# Nanobody design against a cupin type-1 domain-containing protein from Pseudomonadota

Target sequence: MTKSVAITINEEFSRVKFLKNRTPETNDEETKDAFALLSEYRDGGIYVAHYSGFSEWERHLNGDEFVQILGGETMLILLEGNQEKRNNLSSGQMLVIPKGVWHRFESANGVKVMTITPQPTEHSTERPIGT

Starting nanobody, numbered sequentially along the chain: QVQLQESGGGLVQPGGSLRLSCAASGRTDNTFYSSWFRQAPGKEREFVATAVGSTGRTFYADSVQGRFTVSRDNAKNTVYLQMNSLKPEDTAVYYCAIVLNSRRSRPKDYWGQGTQVTVSS

Backbone model:
């Protein structure tokens, strides 16, 4: 079993580059070094990222996702049926995304985000049809 | 660049058993999670089982707990799903997924093309 070791989040962020103008079509090489796995957690991980722009649509079929904003701001959009639920989040705020709910981040000026994310993640570059 | 190939599906009677395999090729050094999902016609894809690469811990959907066992053979880059006491409700296309991760990259998930399991008398 892995021993518990304290992780200093600010030190981890010092190694995370700021990915500017991300789009849903931004490929994995372009996102290199903009994300970091801090720790395994259950059937997923604790991740941090720093970017501006738009993420893909994502969902997690096997559990809820915890989201906390550590810097900057973002719009977090959840799809509930055909309705968008738009949440403007800034530093110090958090939100739990229910399992199976499609969501996307949109951050004009940049966001530092930490998530506890069950894996794997389903992705879609286009708005998913039906939820 | 990882490619996944499922095998072991087929037609089986209720109460029978099947063992699915998911062979991974390409760079898999940092396999983080290995998972099985399934999708029946007209239904949403659903989680079945996950094996954690570093610890060997396993997680199962309630509907398969006690009947299915997920495992990995790291030397062969292969993940398995042993399915026992199969029921008609288990009829679906089964997909494996592998999540690769490193300290400096976002998680990268790969999905297989699926293998059909049909449980019918």
């Amino acid at each position: 079993m892995t021993k518990s070791v304290a992780i200093t989040i600010n030190e981890e962020f010092s190694r995370v580059k700021f990915l500017k103008n991300r789009t849903p079509e931004t490929n994995d090489e372009e996102t290199k070094d903009a994300f970091a796995l801090l720790s395994e957690y259950r059937d997923g991980g604790i991740y941090v990222a720093h970017y501006s722009g738009f993420s893909e649509w994502e969902r997690h079929l096997n559990g809820d996702e915890f989201v906390q904003i550590l810097g900057g701001e973002t719009m977090l959009i959840l799809l509930e049926g055909n309705q968008e639920k738009r949440n403007n989040l800034s530093s110090g705020q958090m939100l739990v995304i229910p399992k199976g709910v499609w969501h996307r981040f949109e951050s004009a000026n940049g966001v530092k985000v930490m998530t506890i994310t069950p894996q794997p993640t389903e992705h879609s570059t286009e708005r998913p049809i039906g939820t | 660049q990882v490619q996944l190939q499922e095998s072991g599906g087929g037609l089986v009677q209720p109460g029978g058993s099947l063992r699915l395999s998911c062979a991974a090729s390409g760079r898999t050094d940092n396999t983080f999670y290995s998972s099985w999902f399934r999708q029946a016609p007209g239904k949403e894809r659903e989680f079945v089982a996950t094996a954690v690469g570093s610890t060997g811990r396993t997680f199962y959907a309630d509907s398969v707990q006690g009947r299915f066992t997920v495992s990995r053979d790291n030397a062969k880059n292969t993940v398995y799903l042993q399915m026992n006491s199969l029921k008609p409700e288990d009829t679906a296309v089964y997909y494996c997924a592998i999540v690769l991760n490193s300290r400096r990259s976002r998680p990268k998930d790969y999905w297989g093309q699926g293998t059909q399991v049909t449980v019918s008398s």

All structures and binding effects described here were predicted by computer, not measured in the laboratory.

## The CDR1 and CDR2 side

The first variant, Y33D+S105Q, decreased predicted affinity sharply relative to the starting design. The binder's Tyr33, in CDR1, had rested against the target's Asp43, Gly44 and Gln119 and formed a hydrogen bond with the Gly44 backbone. Ser105, in CDR3, had only grazed the target's Lys32 and Phe35. The variant could not be placed reliably on the target, so its new contacts were unknown. An aspartate beside Asp43 would plausibly be repelled, but either mutation could have contributed.

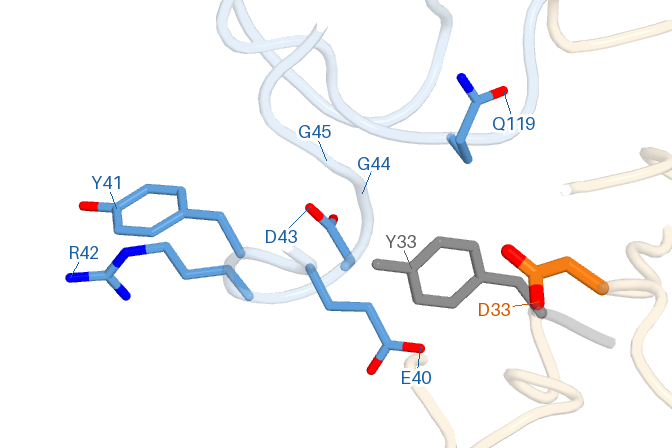
Y33D with the old side chain in gray, the new one in orange and the target's residues, including Asp43, Gly44 and Gln119, in blue. These views use one predicted model apiece and draw its polar contacts as dashes; the text follows the consensus of the predictions, so the two can differ.

T55S left predicted affinity essentially unchanged. The binder's Thr55, in CDR2, had lain at the edge of the interface, brushing the target's Thr2 and Glu40. Serine, which keeps the hydroxyl but lacks the methyl group, made no lasting contact. That methyl apparently contributed little, and the starting design remained the best design so far.

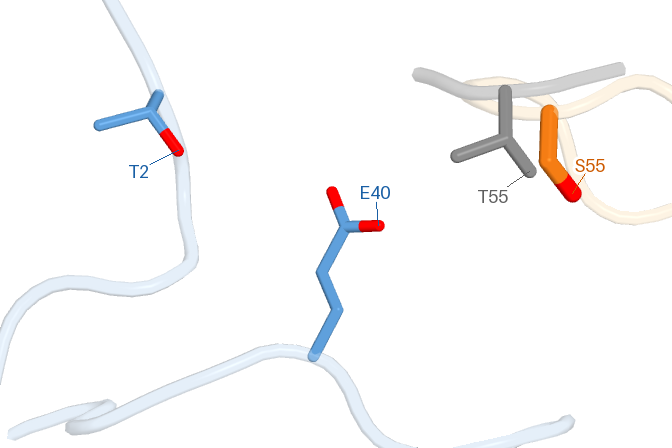
T55S shown with the target's Thr2 and Glu40.

With F59I+R103I, the modelled interface deteriorated severely. Phe59, in the binder's CDR2, had packed against the target's Arg42 and Asp43. Arg103, in CDR3, had formed a salt bridge with the target's Glu12 while lying close to the similarly charged Arg15. No dependable binding mode emerged for the variant. Isoleucine offers neither a flat aromatic face nor a charge, so both contacts may have suffered, and the effect could not be divided between them.

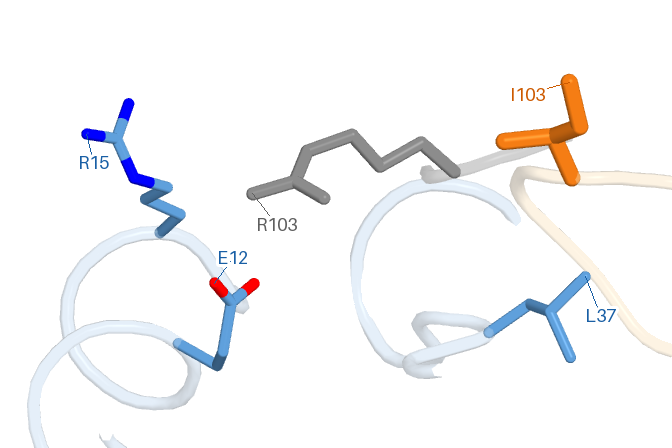
R103I shown with the target's Glu12, Arg15 and Leu37.

## Along the CDR3 loop

On its own, R103E had a negative predicted effect. Reversing the charge of the binder's Arg103 removed the positive partner of the target's Glu12 and put an acid in its place. The position of the nanobody became uncertain. The result suggested that the salt bridge had been worth more than any strain from sitting near the target's Arg15.

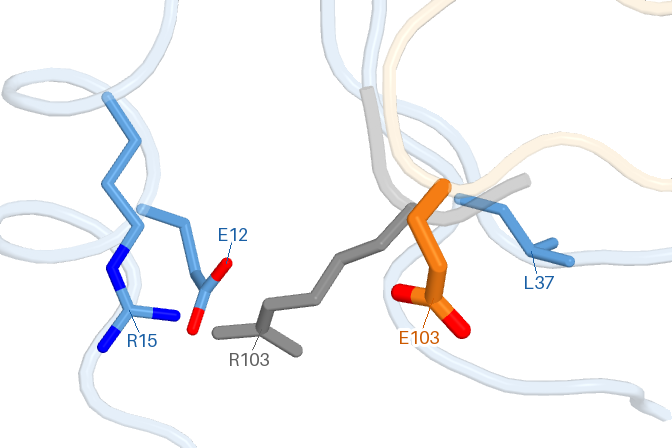
R103E shown near Glu12, Arg15 and Leu37 of the target.

Predicted affinity decreased with S105P+D109S. The binder's Ser105 had made little contact, whereas Asp109 had been hydrogen-bonded to the target's His123. The model did not settle on a pose for this variant. Serine is shorter than aspartate and uncharged, so it may have been a poorer partner for the histidine. Proline restricts the backbone and could equally have distorted the loop.

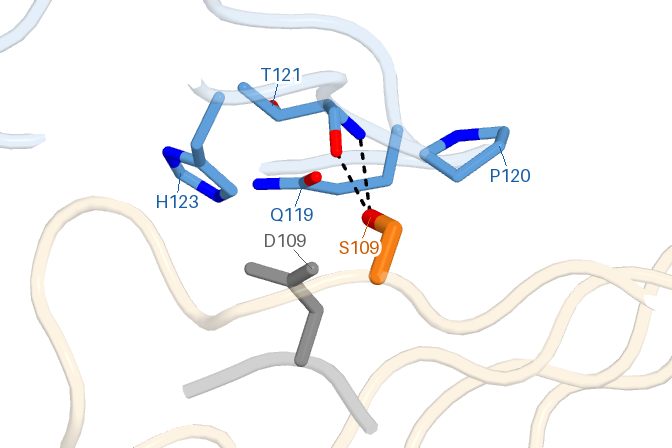
D109S shown with the target's Gln119, Pro120, Thr121 and His123.

The modelled interface deteriorated with K108H+D109H. The binder's Lys108 had lain against the target's Asp28 and formed a salt bridge with it, while its neighbour Asp109 had bonded to the target's His123. Histidine is mostly uncharged at neutral pH, making it a doubtful substitute for either charged residue. Without a trustworthy structure of the complex, neither mutation could be singled out.

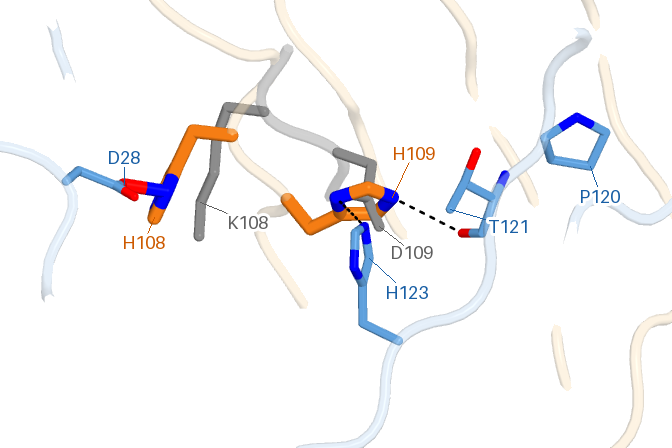
K108H and D109H shown with the target's Asp28, Pro120, Thr121 and His123.

V99I decreased predicted affinity. Val99, near the start of the binder's CDR3, had packed against the target's Gln119 and Pro120. Isoleucine has much the same chemistry with one more carbon, yet the variant had no well-defined placement on the target. A snug site with little spare room was a reasonable inference, although no clash was directly shown.

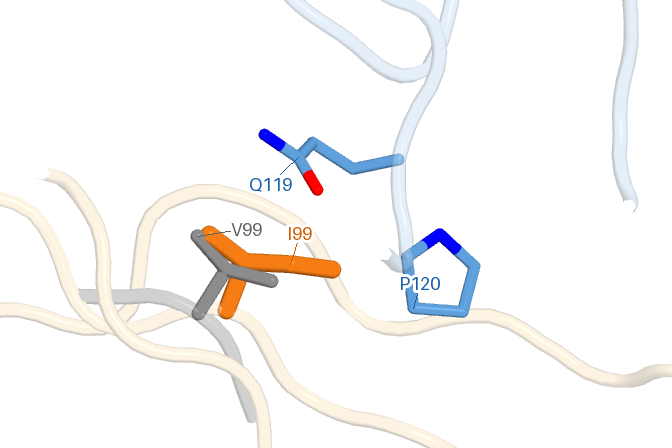
V99I shown beside the target's Gln119 and Pro120.

For S102W+R106Q, the predicted effect was negative. The binder's Ser102 had made only glancing contact with the target's Leu37. Arg106 had formed salt bridges with the target's Asp28 and Glu56 and packed on Phe35, with the positive Arg22 nearby. The variant's binding mode was unresolved. Glutamine would give up the salt bridges, and tryptophan might crowd a place previously filled by a small residue, but the pair did not reveal which change mattered.

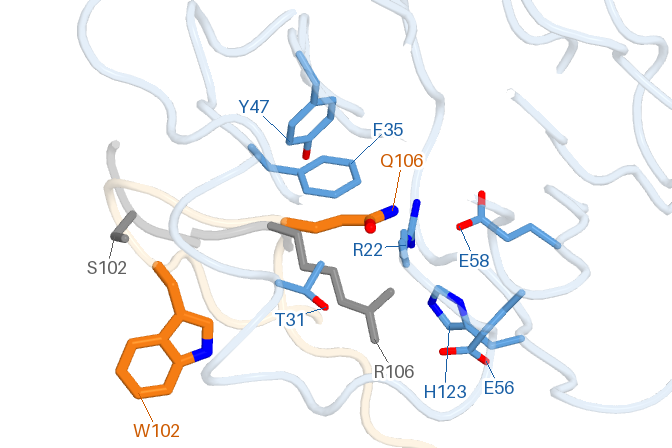
R106Q and S102W shown with target residues including Arg22, Thr31, Phe35 and Glu56.

R103S produced a large decrease in predicted affinity. A short, neutral serine could not replace the salt bridge from the binder's Arg103 to the target's Glu12, and no reliable pose was obtained. All three replacements tried here lacked the positive charge, which pointed to a role for it in the starting design. The contacts did not establish why serine fared worse than glutamate, though an acid might have gained some compensation from the target's Arg15.

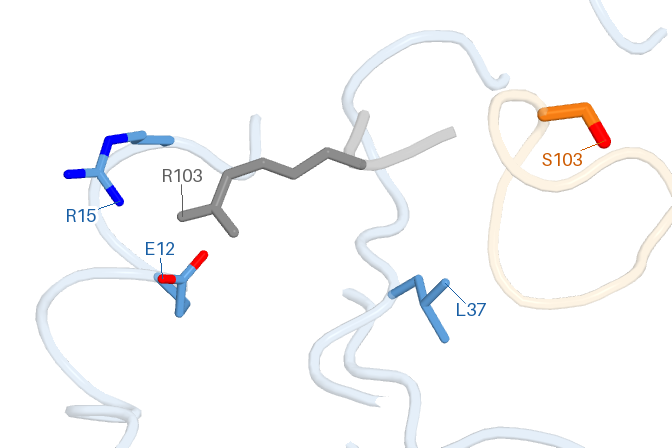
R103S, with the variant laid onto the earlier design's pose, shown with the target's Glu12, Arg15 and Leu37.

The modelled interface deteriorated with R104S. The binder's Arg104 had formed a salt bridge with the target's Asp33 and a hydrogen bond to the backbone of Arg15. Its own backbone had also bonded to that of Asp33. Serine could in principle keep a backbone bond, but it lacks the reach and charge for the other interactions. Their loss was the likely cause, though the variant's placement was too uncertain to confirm it.

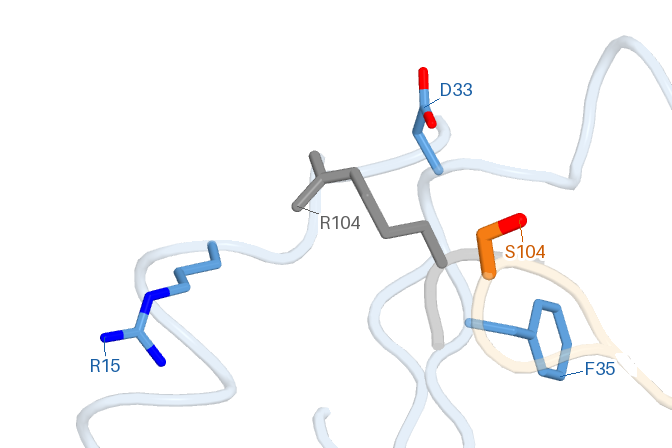
R104S shown with the target's Arg15, Asp33 and Phe35.

R104D+D109Y had a strongly negative predicted effect. It replaced the binder's Arg104, the partner of the target's Asp33, with another acid, and exchanged Asp109, the partner of the target's His123, for a bulky aromatic residue. The model found no convincing arrangement of the complex. Charge repulsion at position 104 would fit the larger decrease than with R104S, but the tyrosine may also have contributed. None of the mutations up to this point was carried forward.

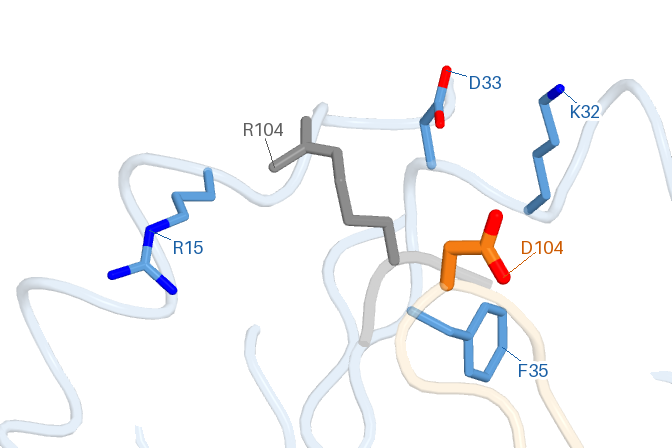
R104D shown with the target's Arg15, Lys32, Asp33 and Phe35.

## Around the target's Glu40 and Gln119, and the adjoining surface

S35G made no appreciable difference to predicted affinity. Ser35, in the binder's CDR1, had lightly touched the target's Gln119 and Pro120, and glycine kept no consistent contact. Nearby, the binder's Tyr33 lost its packing on the target's Asp43 and Gly44 and its hydrogen bond to Gly44, and packed on Pro120 instead. The binder's Phe32 came to rest on Gly44. CDR1 thus seemed able to trade contacts at little net cost, and the mutation was not kept.

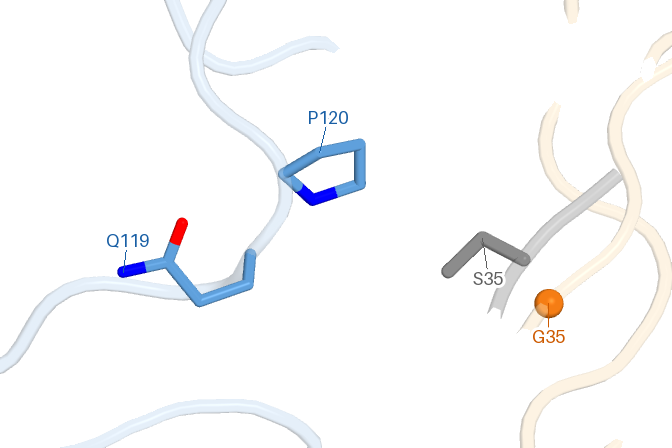
S35G shown next to the target's Gln119 and Pro120.

N101R increased predicted affinity greatly. Asn101, in the binder's CDR3, had packed on the target's Leu37 and formed a hydrogen bond with Tyr47. The longer, positively charged arginine made a salt bridge with the target's Glu40 instead, while the binder's Pro107 lost its packing on the target's Gln119. In the starting design, Glu40 had been hydrogen-bonded to the binder's Ser54 but had no charged partner, and supplying one probably outweighed the lost contacts. This variant became the best design so far.

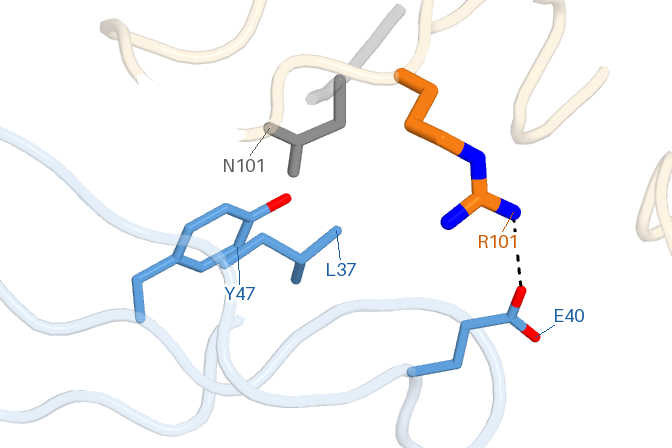
N101R shown with the target's Leu37, Glu40 and Tyr47.

Adding S54Y+R106L to the N101R design left the modelled interface about as good as before. The binder's Ser54 had formed a hydrogen bond with the target's Glu40, whereas Tyr54 found no stable contact. Arg106 had made salt bridges with the target's Asp28 and Glu56 and a hydrogen bond to the Thr26 backbone. Leu106 gave these up, but retained the packing on the target's Thr31 and Phe35 and gained a backbone hydrogen bond to Thr31. It also removed a positive charge from beside the target's Arg22. Packing and relief of repulsion may have offset the polar losses, so the arginine did not appear essential in this background. Neither mutation was kept.

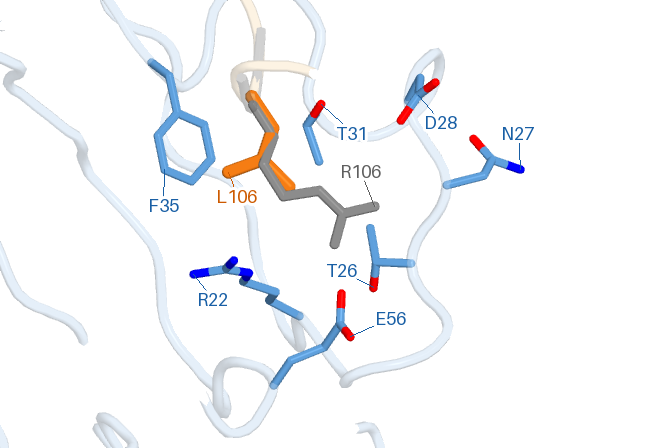
R106L shown with target residues including Arg22, Asp28, Thr31, Phe35 and Glu56.

Y33V+V52K, also made on the N101R design, increased predicted affinity. Val33 in the binder's CDR1 only skimmed the target's Asp43, giving up the tyrosine's packing on Asp43, Gly44 and Gln119 and its hydrogen bond to Gly44. In CDR2, Val52 had scarcely reached the target's Arg42. Lys52 formed a salt bridge with Glu40, bonded to the backbones of Arg42 and Gly44, and packed on Asp43. Farther away, the binder's Asp109 shifted its packing from the target's Pro120 to His123.

Lysine's positive tip suits an acid flanked by backbone carbonyls, and the smaller valine may have made room for it. Neither mutation was tried alone, so the gain belonged to the pair. Both were carried forward.

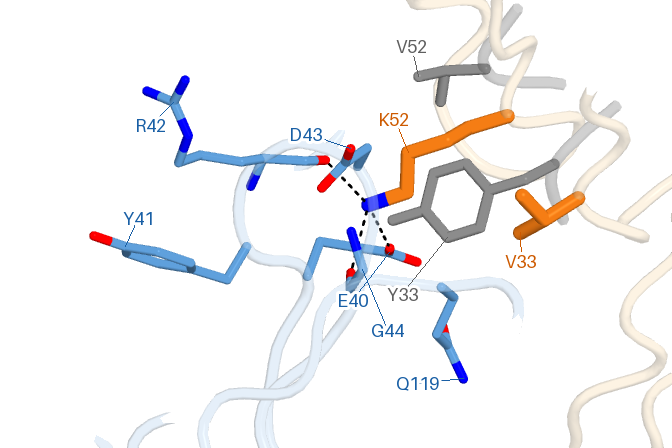
Y33V and V52K shown with target residues including Glu40, Arg42, Asp43 and Gly44.

## The whole interface

The best design overall carried Y33V+V52K+N101R. Its predicted affinity was far higher than that of the starting nanobody, and its interface was modelled with confidence.

Final sequence: QVQLQESGGGLVQPGGSLRLSCAASGRTDNTFVSSWFRQAPGKEREFVATAKGSTGRTFYADSVQGRFTVSRDNAKNTVYLQMNSLKPEDTAVYYCAIVLRSRRSRPKDYWGQGTQVTVSS

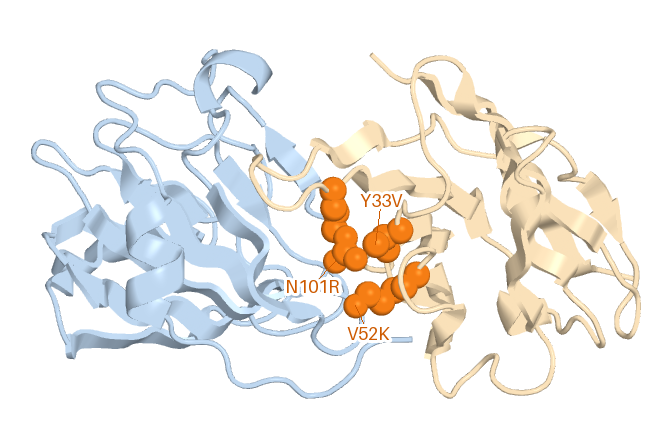
The whole final complex, with the target in pale blue, the binder in pale orange and the side chains that differ from the start as orange spheres.

The predictions favored long, positively charged binder side chains directed at the target's Glu40. Arg101 gave the clearest gain and, in the final model, also bonded to the target's Gln119. Lys52, paired with the small Val33, reached the same acid and the backbone of the adjoining loop.

They also favored keeping arginine at binder positions 103 and 104, although the partners shifted. In the final model, Arg104 held the salt bridge with the target's Glu12, and Arg103 made a backbone bond with Leu37. The binder's Lys108 and Asp109 remained paired with the target's Asp28 and His123, and both looked worth keeping, though they were changed only in double variants.

Packing centred on the target's Pro120, against the binder's Val99 and the framework residues Phe37 and Trp111, while the binder's Phe59 covered the target's Arg42 and Asp43. The framework was never varied. Binder positions 35, 54, 55 and 106 tolerated some change without a predicted gain. The predictions argued against extra bulk at position 99, against neutral or acidic replacements at 103 and 104, and, less certainly, against an acid at 33 beside the target's Asp43.